A tyrosine on one helix of the target, 3-oxoacyl-ACP reductase from Pseudomonadota, is the site's most distinctive residue, with side chains from neighbouring binder strands converging on it. The starting design, a 73-residue minibinder, also pairs its third strand with a target strand and rests its helix on the target's. Every structure and binding outcome here comes from prediction rather than measurement.

Target sequence: MVGSTGNPGQSNYCAAKAGVIGFSKALAKEVASRGITVNVVAPGFIATDMTDVLTDEQKAGILSNVPAGHLGEAKDIAKAVAFLASGDASYITGTTLHVNGGLYMS

Starting design: QNGLRIRIEGFIAPIENGILLDFQVYFQGDGSPEVDVLHIPIRFQPEYSEKEVEKYRKAIRKRLDKLAKKLLQ

Backbone model:
Amino acid sequence: MVGSTGNPGQSNYCAAKAGVIGFSKALAKEVASRGITVNVVAPGFIATDMTDVLTDEQKAGILSNVPAGHLGEAKDIAKAVAFLASGDASYITGTTLHVNGGLYMS
Amino acid sequence: QNGLRIRIEGFIAPIENGILLDFQVYFQGDGSPEVDVLHIPIRFQPEYSEKEVEKYRKAIRKRLDKLAKKLLQ
Repeated sequence: MVGSTGNPGQSNYCAAKAGVIGFSKALAKEVASRGITVNVVAPGFIATDMTDVLTDEQKAGILSNVPAGHLGEAKDIAKAVAFLASGDASYITGTTLHVNGGLYMS
Repeated sequence: QNGLRIRIEGFIAPIENGILLDFQVYFQGDGSPEVDVLHIPIRFQPEYSEKEVEKYRKAIRKRLDKLAKKLLQ
């Protein structure tokens, strides 16, 4: 977990996310022998109706931190969730899958 | 705190082969609110009955409520 030190609320926010991820890993370990998997999908910037009204300049600002050069789509997230919830992912547990076009949280 | 708010909202929904926990972490600074979402698919082998899955769902809900209180103190 990497947090920013420039905003008082930012460290609590990062700690909250880390807490949810840590809970998920602990649960994964607890239930693995019972044939239950637990994984996290962490989206990056995803296109919504709200982003559709942004100007090209505003989108460029958002995308300056996204190496893929475009917003993700809801289906990119849904496919990742479906895969991790499928029988094809039965040996994957306790991991966090970042679906974010290369975005880094700062 | 003034100008800064963190709120966690967790939702549990059924999905094919299990349940999905959907956590929204809200961060409100001086500007527009930011929302970060974590999706947590929990897959059960097909042999699990709906009743067994529901038992896990309830247990997980209780643990998440406890965690949320702890993280937001």

The first variant puts aspartate in place of the binder's Arg43, a third-strand residue that pairs with the backbone of target Thr37, lies against Ala85 through Gly87 and hydrogen-bonds to Ser86's backbone. This is expected to weaken binding greatly. No reliable pose emerges, perhaps because a short acidic side chain suits the nearby backbone carbonyls poorly.

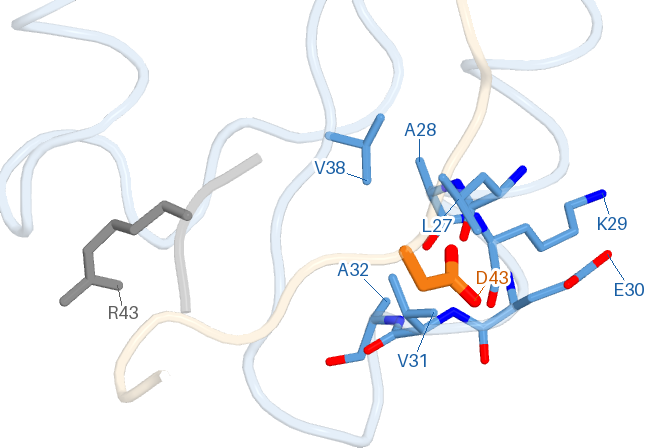
Aspartate (orange) in place of Arg43 (gray), overlaid on the earlier pose, with target Leu27, Glu30 and Val38 in blue. Each close-up shows one of several predicted models, with close polar atoms joined by dashes; the description keeps to bonds found in a majority of the models.

Next come leucine in place of Ile42, proline in place of Gln45 and aspartate in place of Tyr48. The originals touch target Val38, Gly35 and Ile36, respectively. The model says the interface weakens sharply. Leu42 keeps its contact, but the binder shifts, Asp48 disengages and proline, lacking an amide hydrogen, loses the backbone bond to Gly35.

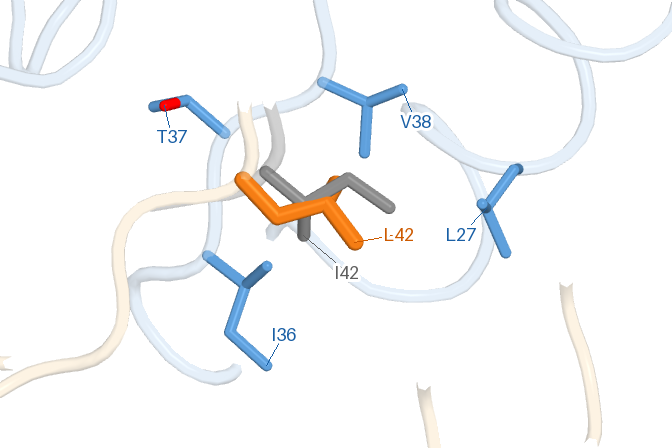
Leucine in place of Ile42, with target Leu27, Ile36 and Val38.

Isoleucine in place of Leu20, which meets target Val81, joins leucine in place of Arg43 and aspartate in place of Gln45, the backbone partners of target Thr37 and Gly35. Computationally, this variant binds far less favorably than the current lead. Its placement is uncertain, leaving the cause unresolved.

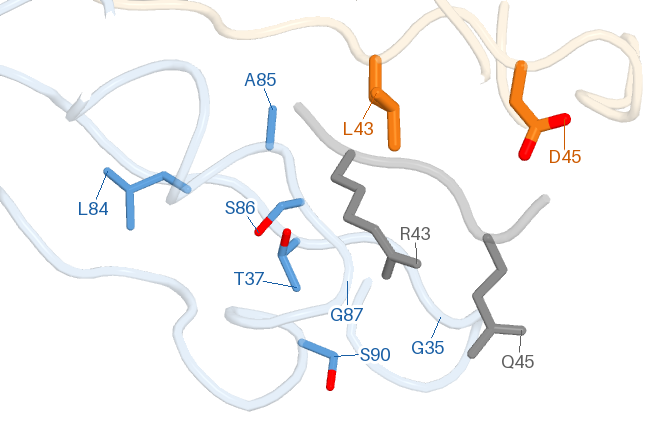
Leucine in place of Arg43 and aspartate in place of Gln45, overlaid on the earlier pose by target Gly35 and Thr37.

Glutamine in place of Ile6, a first-strand residue against target Asn12 and Tyr13, is expected to leave binding about as is. Gln6 keeps Asn12 and hydrogen-bonds to Tyr13's backbone, plausibly offsetting lost packing.

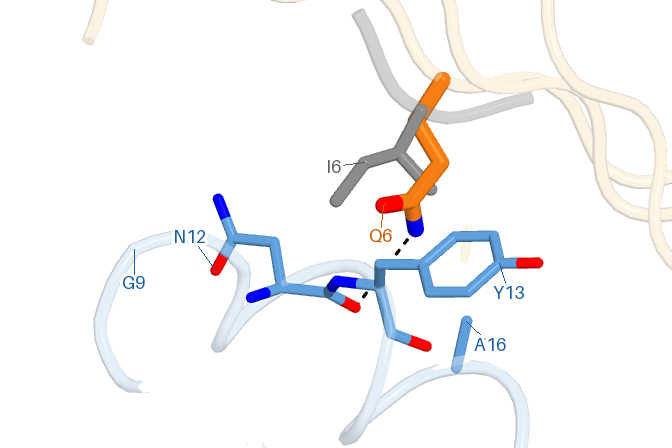
Glutamine in place of Ile6, with target Asn12 and Tyr13.

Tyrosine in place of that same Ile6 comes with two helix changes: leucine in place of Arg63, which salt-bridges target Glu30, and asparagine in place of Leu71, which touches target Ala16 and Gly19. The model rates the interface about equal. The salt bridge and Leu71's contacts disappear, while Tyr6 reaches Ala16 and binder Phe23 meets target Phe23, possibly compensating.

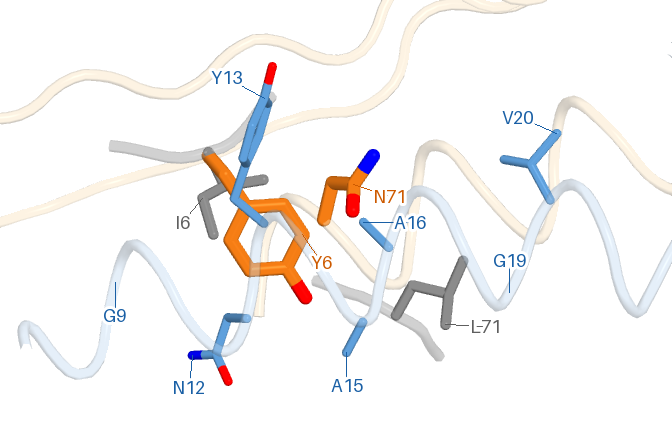
Tyrosine in place of Ile6 and asparagine in place of Leu71, with target Asn12, Ala16 and Gly19.

Another variant has tryptophan in place of Glu16, which grazes target Ala85; glutamate in place of Asp36, bonded to target Tyr13 and Lys17; and glutamate in place of Tyr48, which contacts target Arg34 and Ile36. Computed binding falls far below the current lead's. Glu36 keeps its bonds, but Trp16 and Glu48 find no stable partner, the binder moves, and its Gln45 unpairs from target Gly35. The loop changes seem the likelier cause.

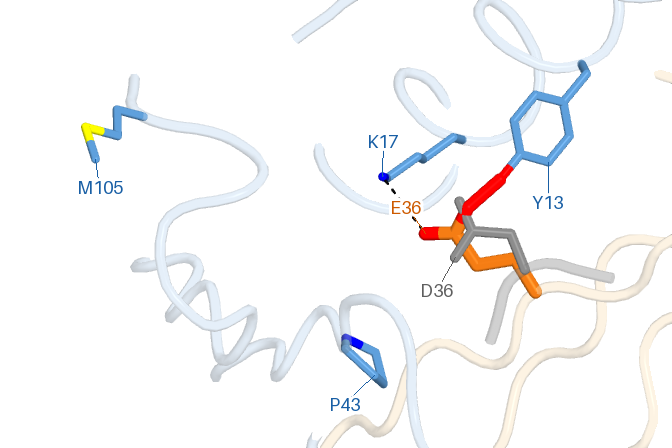
Glutamate in place of Asp36, with target Tyr13 and Lys17.

Glutamine in place of Asp36, tyrosine in place of Leu38 and lysine in place of Leu71 alter residues facing target Lys17, Val20 and Ala16, respectively. Binding is expected to stay much the same. The salt bridge to Lys17 goes and Lys71 loses contact, but Tyr38 retains leucine's hydrophobic neighbours and adds Lys17, which may balance the losses.

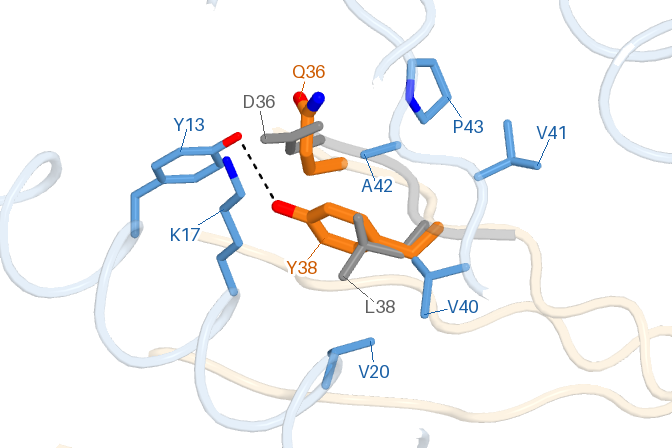
Tyrosine in place of Leu38 and glutamine in place of Asp36, with target Tyr13, Lys17 and Val20.

Asparagine in place of Ile42, tyrosine in place of Gln45 and isoleucine in place of Tyr48 revisit the contacts with target Val38, Gly35 and Ile36. The model says the interface is much weaker and settles on no pose. Polar asparagine beside a valine is one possible reason.

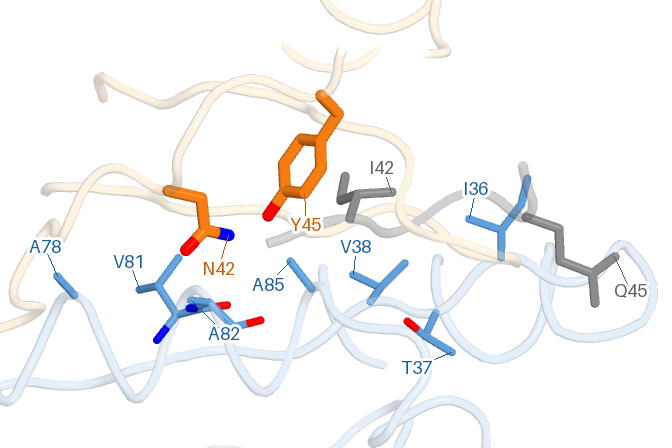
Asparagine in place of Ile42 and tyrosine in place of Gln45, overlaid on the earlier pose with target Ile36, Val38 and Val81.

Lysine in place of Val25, methionine in place of Ile42 and histidine in place of Phe44 change strand residues touching target Tyr13, Val38 and Ile36, respectively. Computationally, binding is far less favorable. There is no dependable pose to inspect, though adding polarity at hydrophobic contacts could be costly.

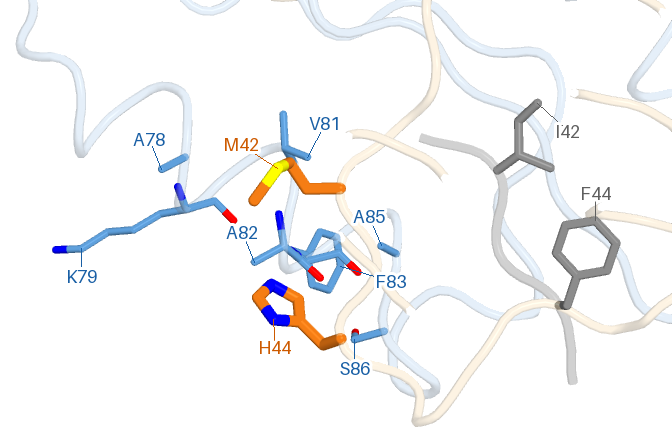
Methionine in place of Ile42 and histidine in place of Phe44, overlaid on the earlier pose with target Val81 and Ala85.

Serine in place of Ile6, beside target Asn12 and Tyr13, is expected to make little difference to binding. Ser6 only brushes target Gly9, suggesting that packing from this position is dispensable.

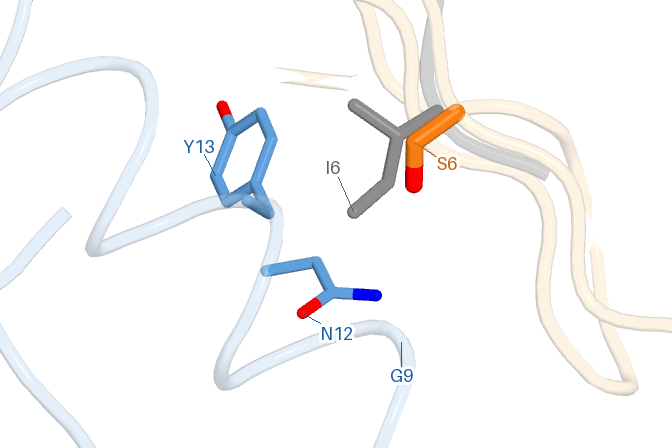
Serine in place of Ile6, with target Gly9, Asn12 and Tyr13.

Lysine in place of Pro41 changes the middle of the third strand, where proline pairs with target Asn39 and touches Val81, Leu84 and Ala85. The model says this strengthens the interface, and the variant becomes the current lead. Lys41 keeps only Asn39 and Val81, while contacts rearrange elsewhere, bringing binder Leu4 to target Tyr13 and binder Val25 to target Val20. Removing proline may allow a more regular strand.

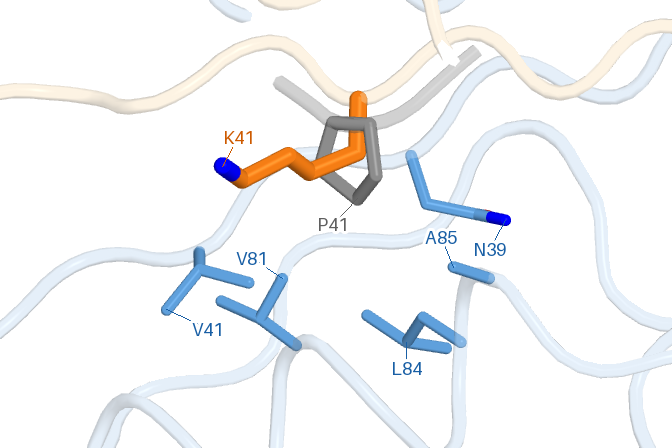
Lysine in place of Pro41, with target Asn39, Val81 and Leu84.

On this background come leucine in place of Asn17, which skims target Gly87; glutamine in place of Arg43, now bonded to target Thr37 and Ala85; and tryptophan in place of Leu67, against target Val20 and Phe23. Computed binding is far poorer than the current lead's. Without a trustworthy pose, arginine's loss and crowding by tryptophan remain conjectures.

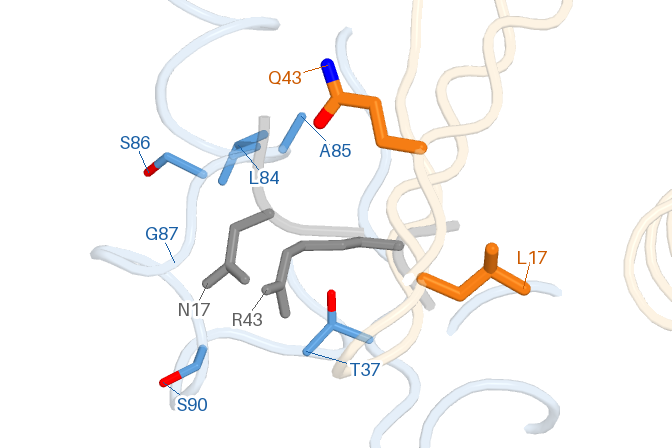
Glutamine in place of Arg43 and leucine in place of Asn17, overlaid on the earlier pose by target Ala85 and Gly87.

Methionine in place of Gly29, whose backbone bonds to target Tyr13, accompanies glutamine in place of Ile42 and serine in place of Phe44, which cover target Val38 and Ile36. Binding is expected to drop steeply. All still touch the target, but the third strand loses contact with target Ile21 and Pro43. Polar side chains probably cover Val38 and Ile36 poorly.

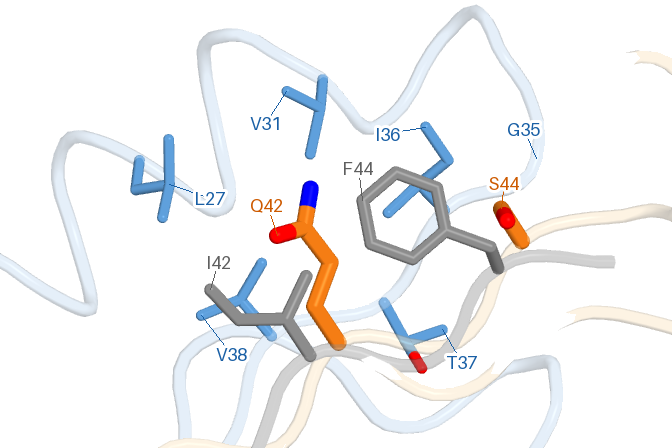
Glutamine in place of Ile42 and serine in place of Phe44, with target Ile36 and Val38.

Leucine in place of Gly29 alters that backbone partner of target Tyr13 alone. The model says the interface holds about level. Leu29 lies against target Gly9 and Tyr13, apparently an even trade for the hydrogen bond.

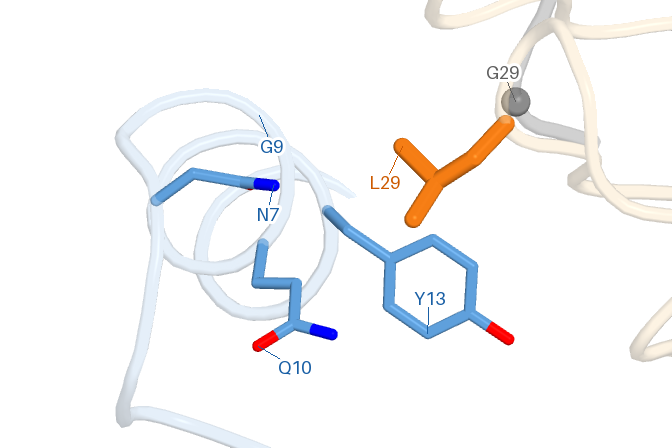
Leucine in place of Gly29, with target Gly9 and Tyr13.

Leucine in place of Gly29 returns with alanine in place of Gly10, which has no regular target contact, and valine in place of Lys41, beside target Asn39 and Val81. Computationally, this variant binds more favorably, and all three changes enter the current lead. Ala10 stays off the interface, Leu29 packs as before, and binder Val41 regains target Leu84 and Ala85. Valine's hydrophobic, strand-favoring shape may help, although no variant isolates it.

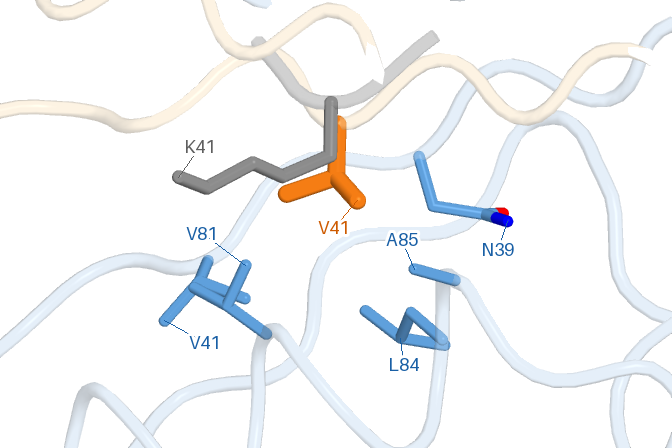
Valine in place of Lys41, with target Val81, Leu84 and Ala85.

Histidine in place of Val37, a third-strand neighbour of target Pro43, is expected to leave binding essentially unchanged. His37 keeps that contact, which seems undemanding about side-chain chemistry.

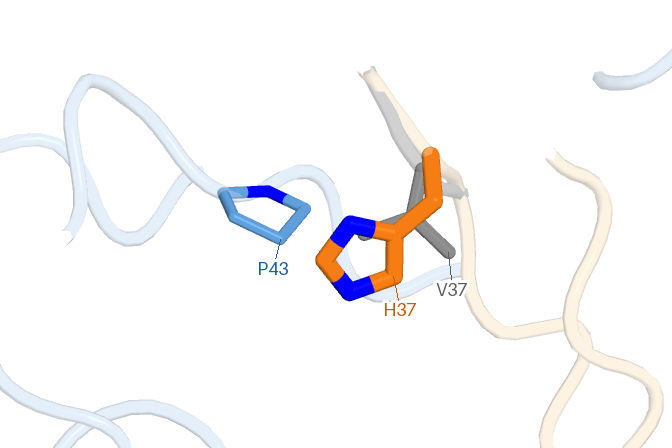
Histidine in place of Val37, with target Pro43.

Histidine in place of Ile40, phenylalanine in place of Ile42 and valine in place of Phe44 remodel the strand face over target Val20, Val38 and Ile36. The model says the interface weakens. His40 adds target Ser24 and Phe42 adds target Leu27, but Val44 scarcely reaches Ile36, and the binder's helix loses contacts with target Phe23 and Arg34. These losses may outweigh the gains, which include backbone bonds to target Gly87.

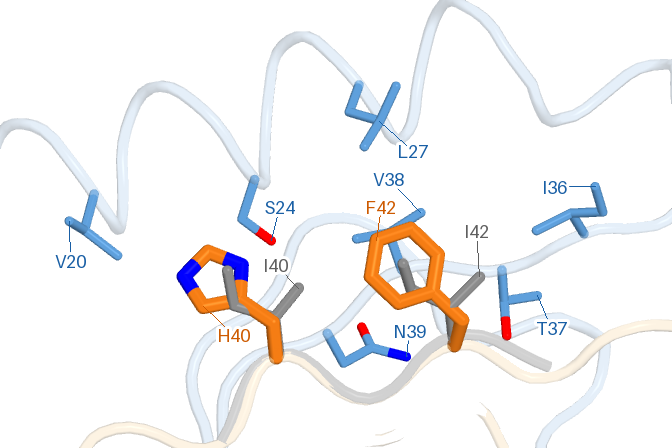
Histidine in place of Ile40 and phenylalanine in place of Ile42, with target Ser24, Leu27 and Val38.

With phenylalanine in place of Pro33, a loop residue against target Met50, computed binding is comparable to the current lead's. Phe33 also meets Met50, so the larger ring appears to add little.

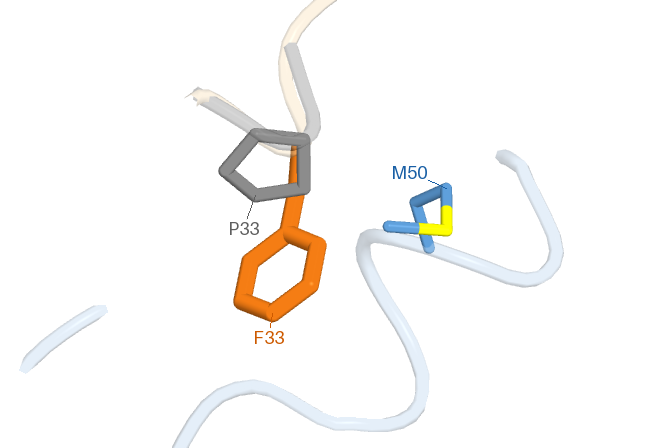
Phenylalanine in place of Pro33, with target Met50.

Methionine in place of Leu20, histidine in place of Arg43 and alanine in place of Tyr48 affect contacts with target Val81, Ala85 and Ile36, respectively. Binding is expected to remain similar. Met20 loses Val81 and Ala48 loses contact, but His43 stays paired with target Thr37 and hydrogen-bonds to Ala85's backbone. Histidine may stand in for arginine, helped by a new backbone bond between binder Glu16 and target Gly87.

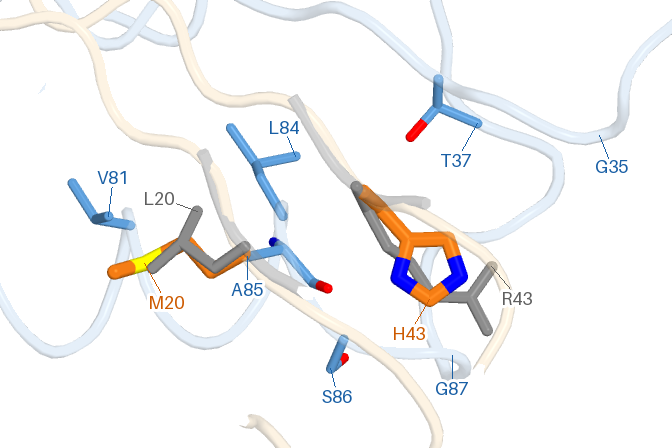
Histidine in place of Arg43 and methionine in place of Leu20, with target Thr37, Val81 and Ala85.

The best design overall has alanine in place of Gly10, leucine in place of Gly29 and valine in place of Pro41. It is predicted to bind far better than the start, with a confidently modelled interface.

Final design: QNGLRIRIEAFIAPIENGILLDFQVYFQLDGSPEVDVLHIVIRFQPEYSEKEVEKYRKAIRKRLDKLAKKLLQ

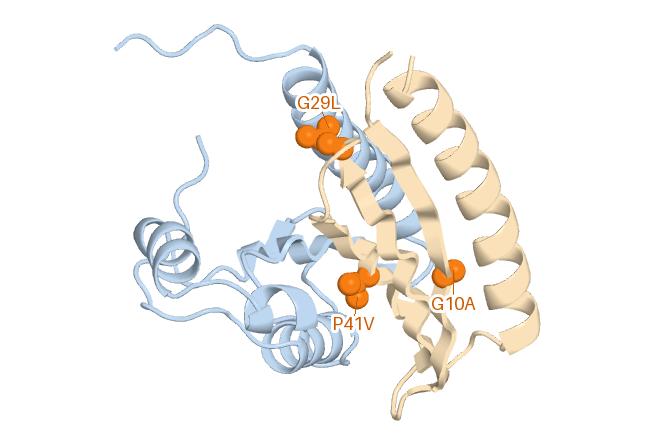
The final complex, with the target pale blue, the binder pale orange and side chains that differ from the start as orange spheres.

The predictions favor a binder whose backbone at positions 39, 41, 43 and 45 pairs with target Val41, Asn39, Thr37 and Gly35. At binder position 41 they prefer lysine to proline, and the best design sets valine there against target Val81, Leu84 and Ala85. On the strand's other face, they favor keeping hydrophobic Leu38, Ile40, Ile42 and Phe44 over target Val40, Val20, Val38 and Ile36, though tyrosine is accommodated at 38. Every variant altering Ile42 or Phe44 fares worse, always alongside other changes.

Binder position 43 suits arginine, or histidine in one combination. Aspartate there is the clearest thing to avoid, and acidic residues at 48 are suspect, since alanine is tolerated where they accompany large predicted losses. The best design also surrounds target Tyr13 with Leu4, Phe27, Leu29 and a hydrogen-bonding Asp36, and covers target Phe23 with hydrophobic helix residues. Binder positions 6, 33 and 37 accept the replacements tried with little predicted effect.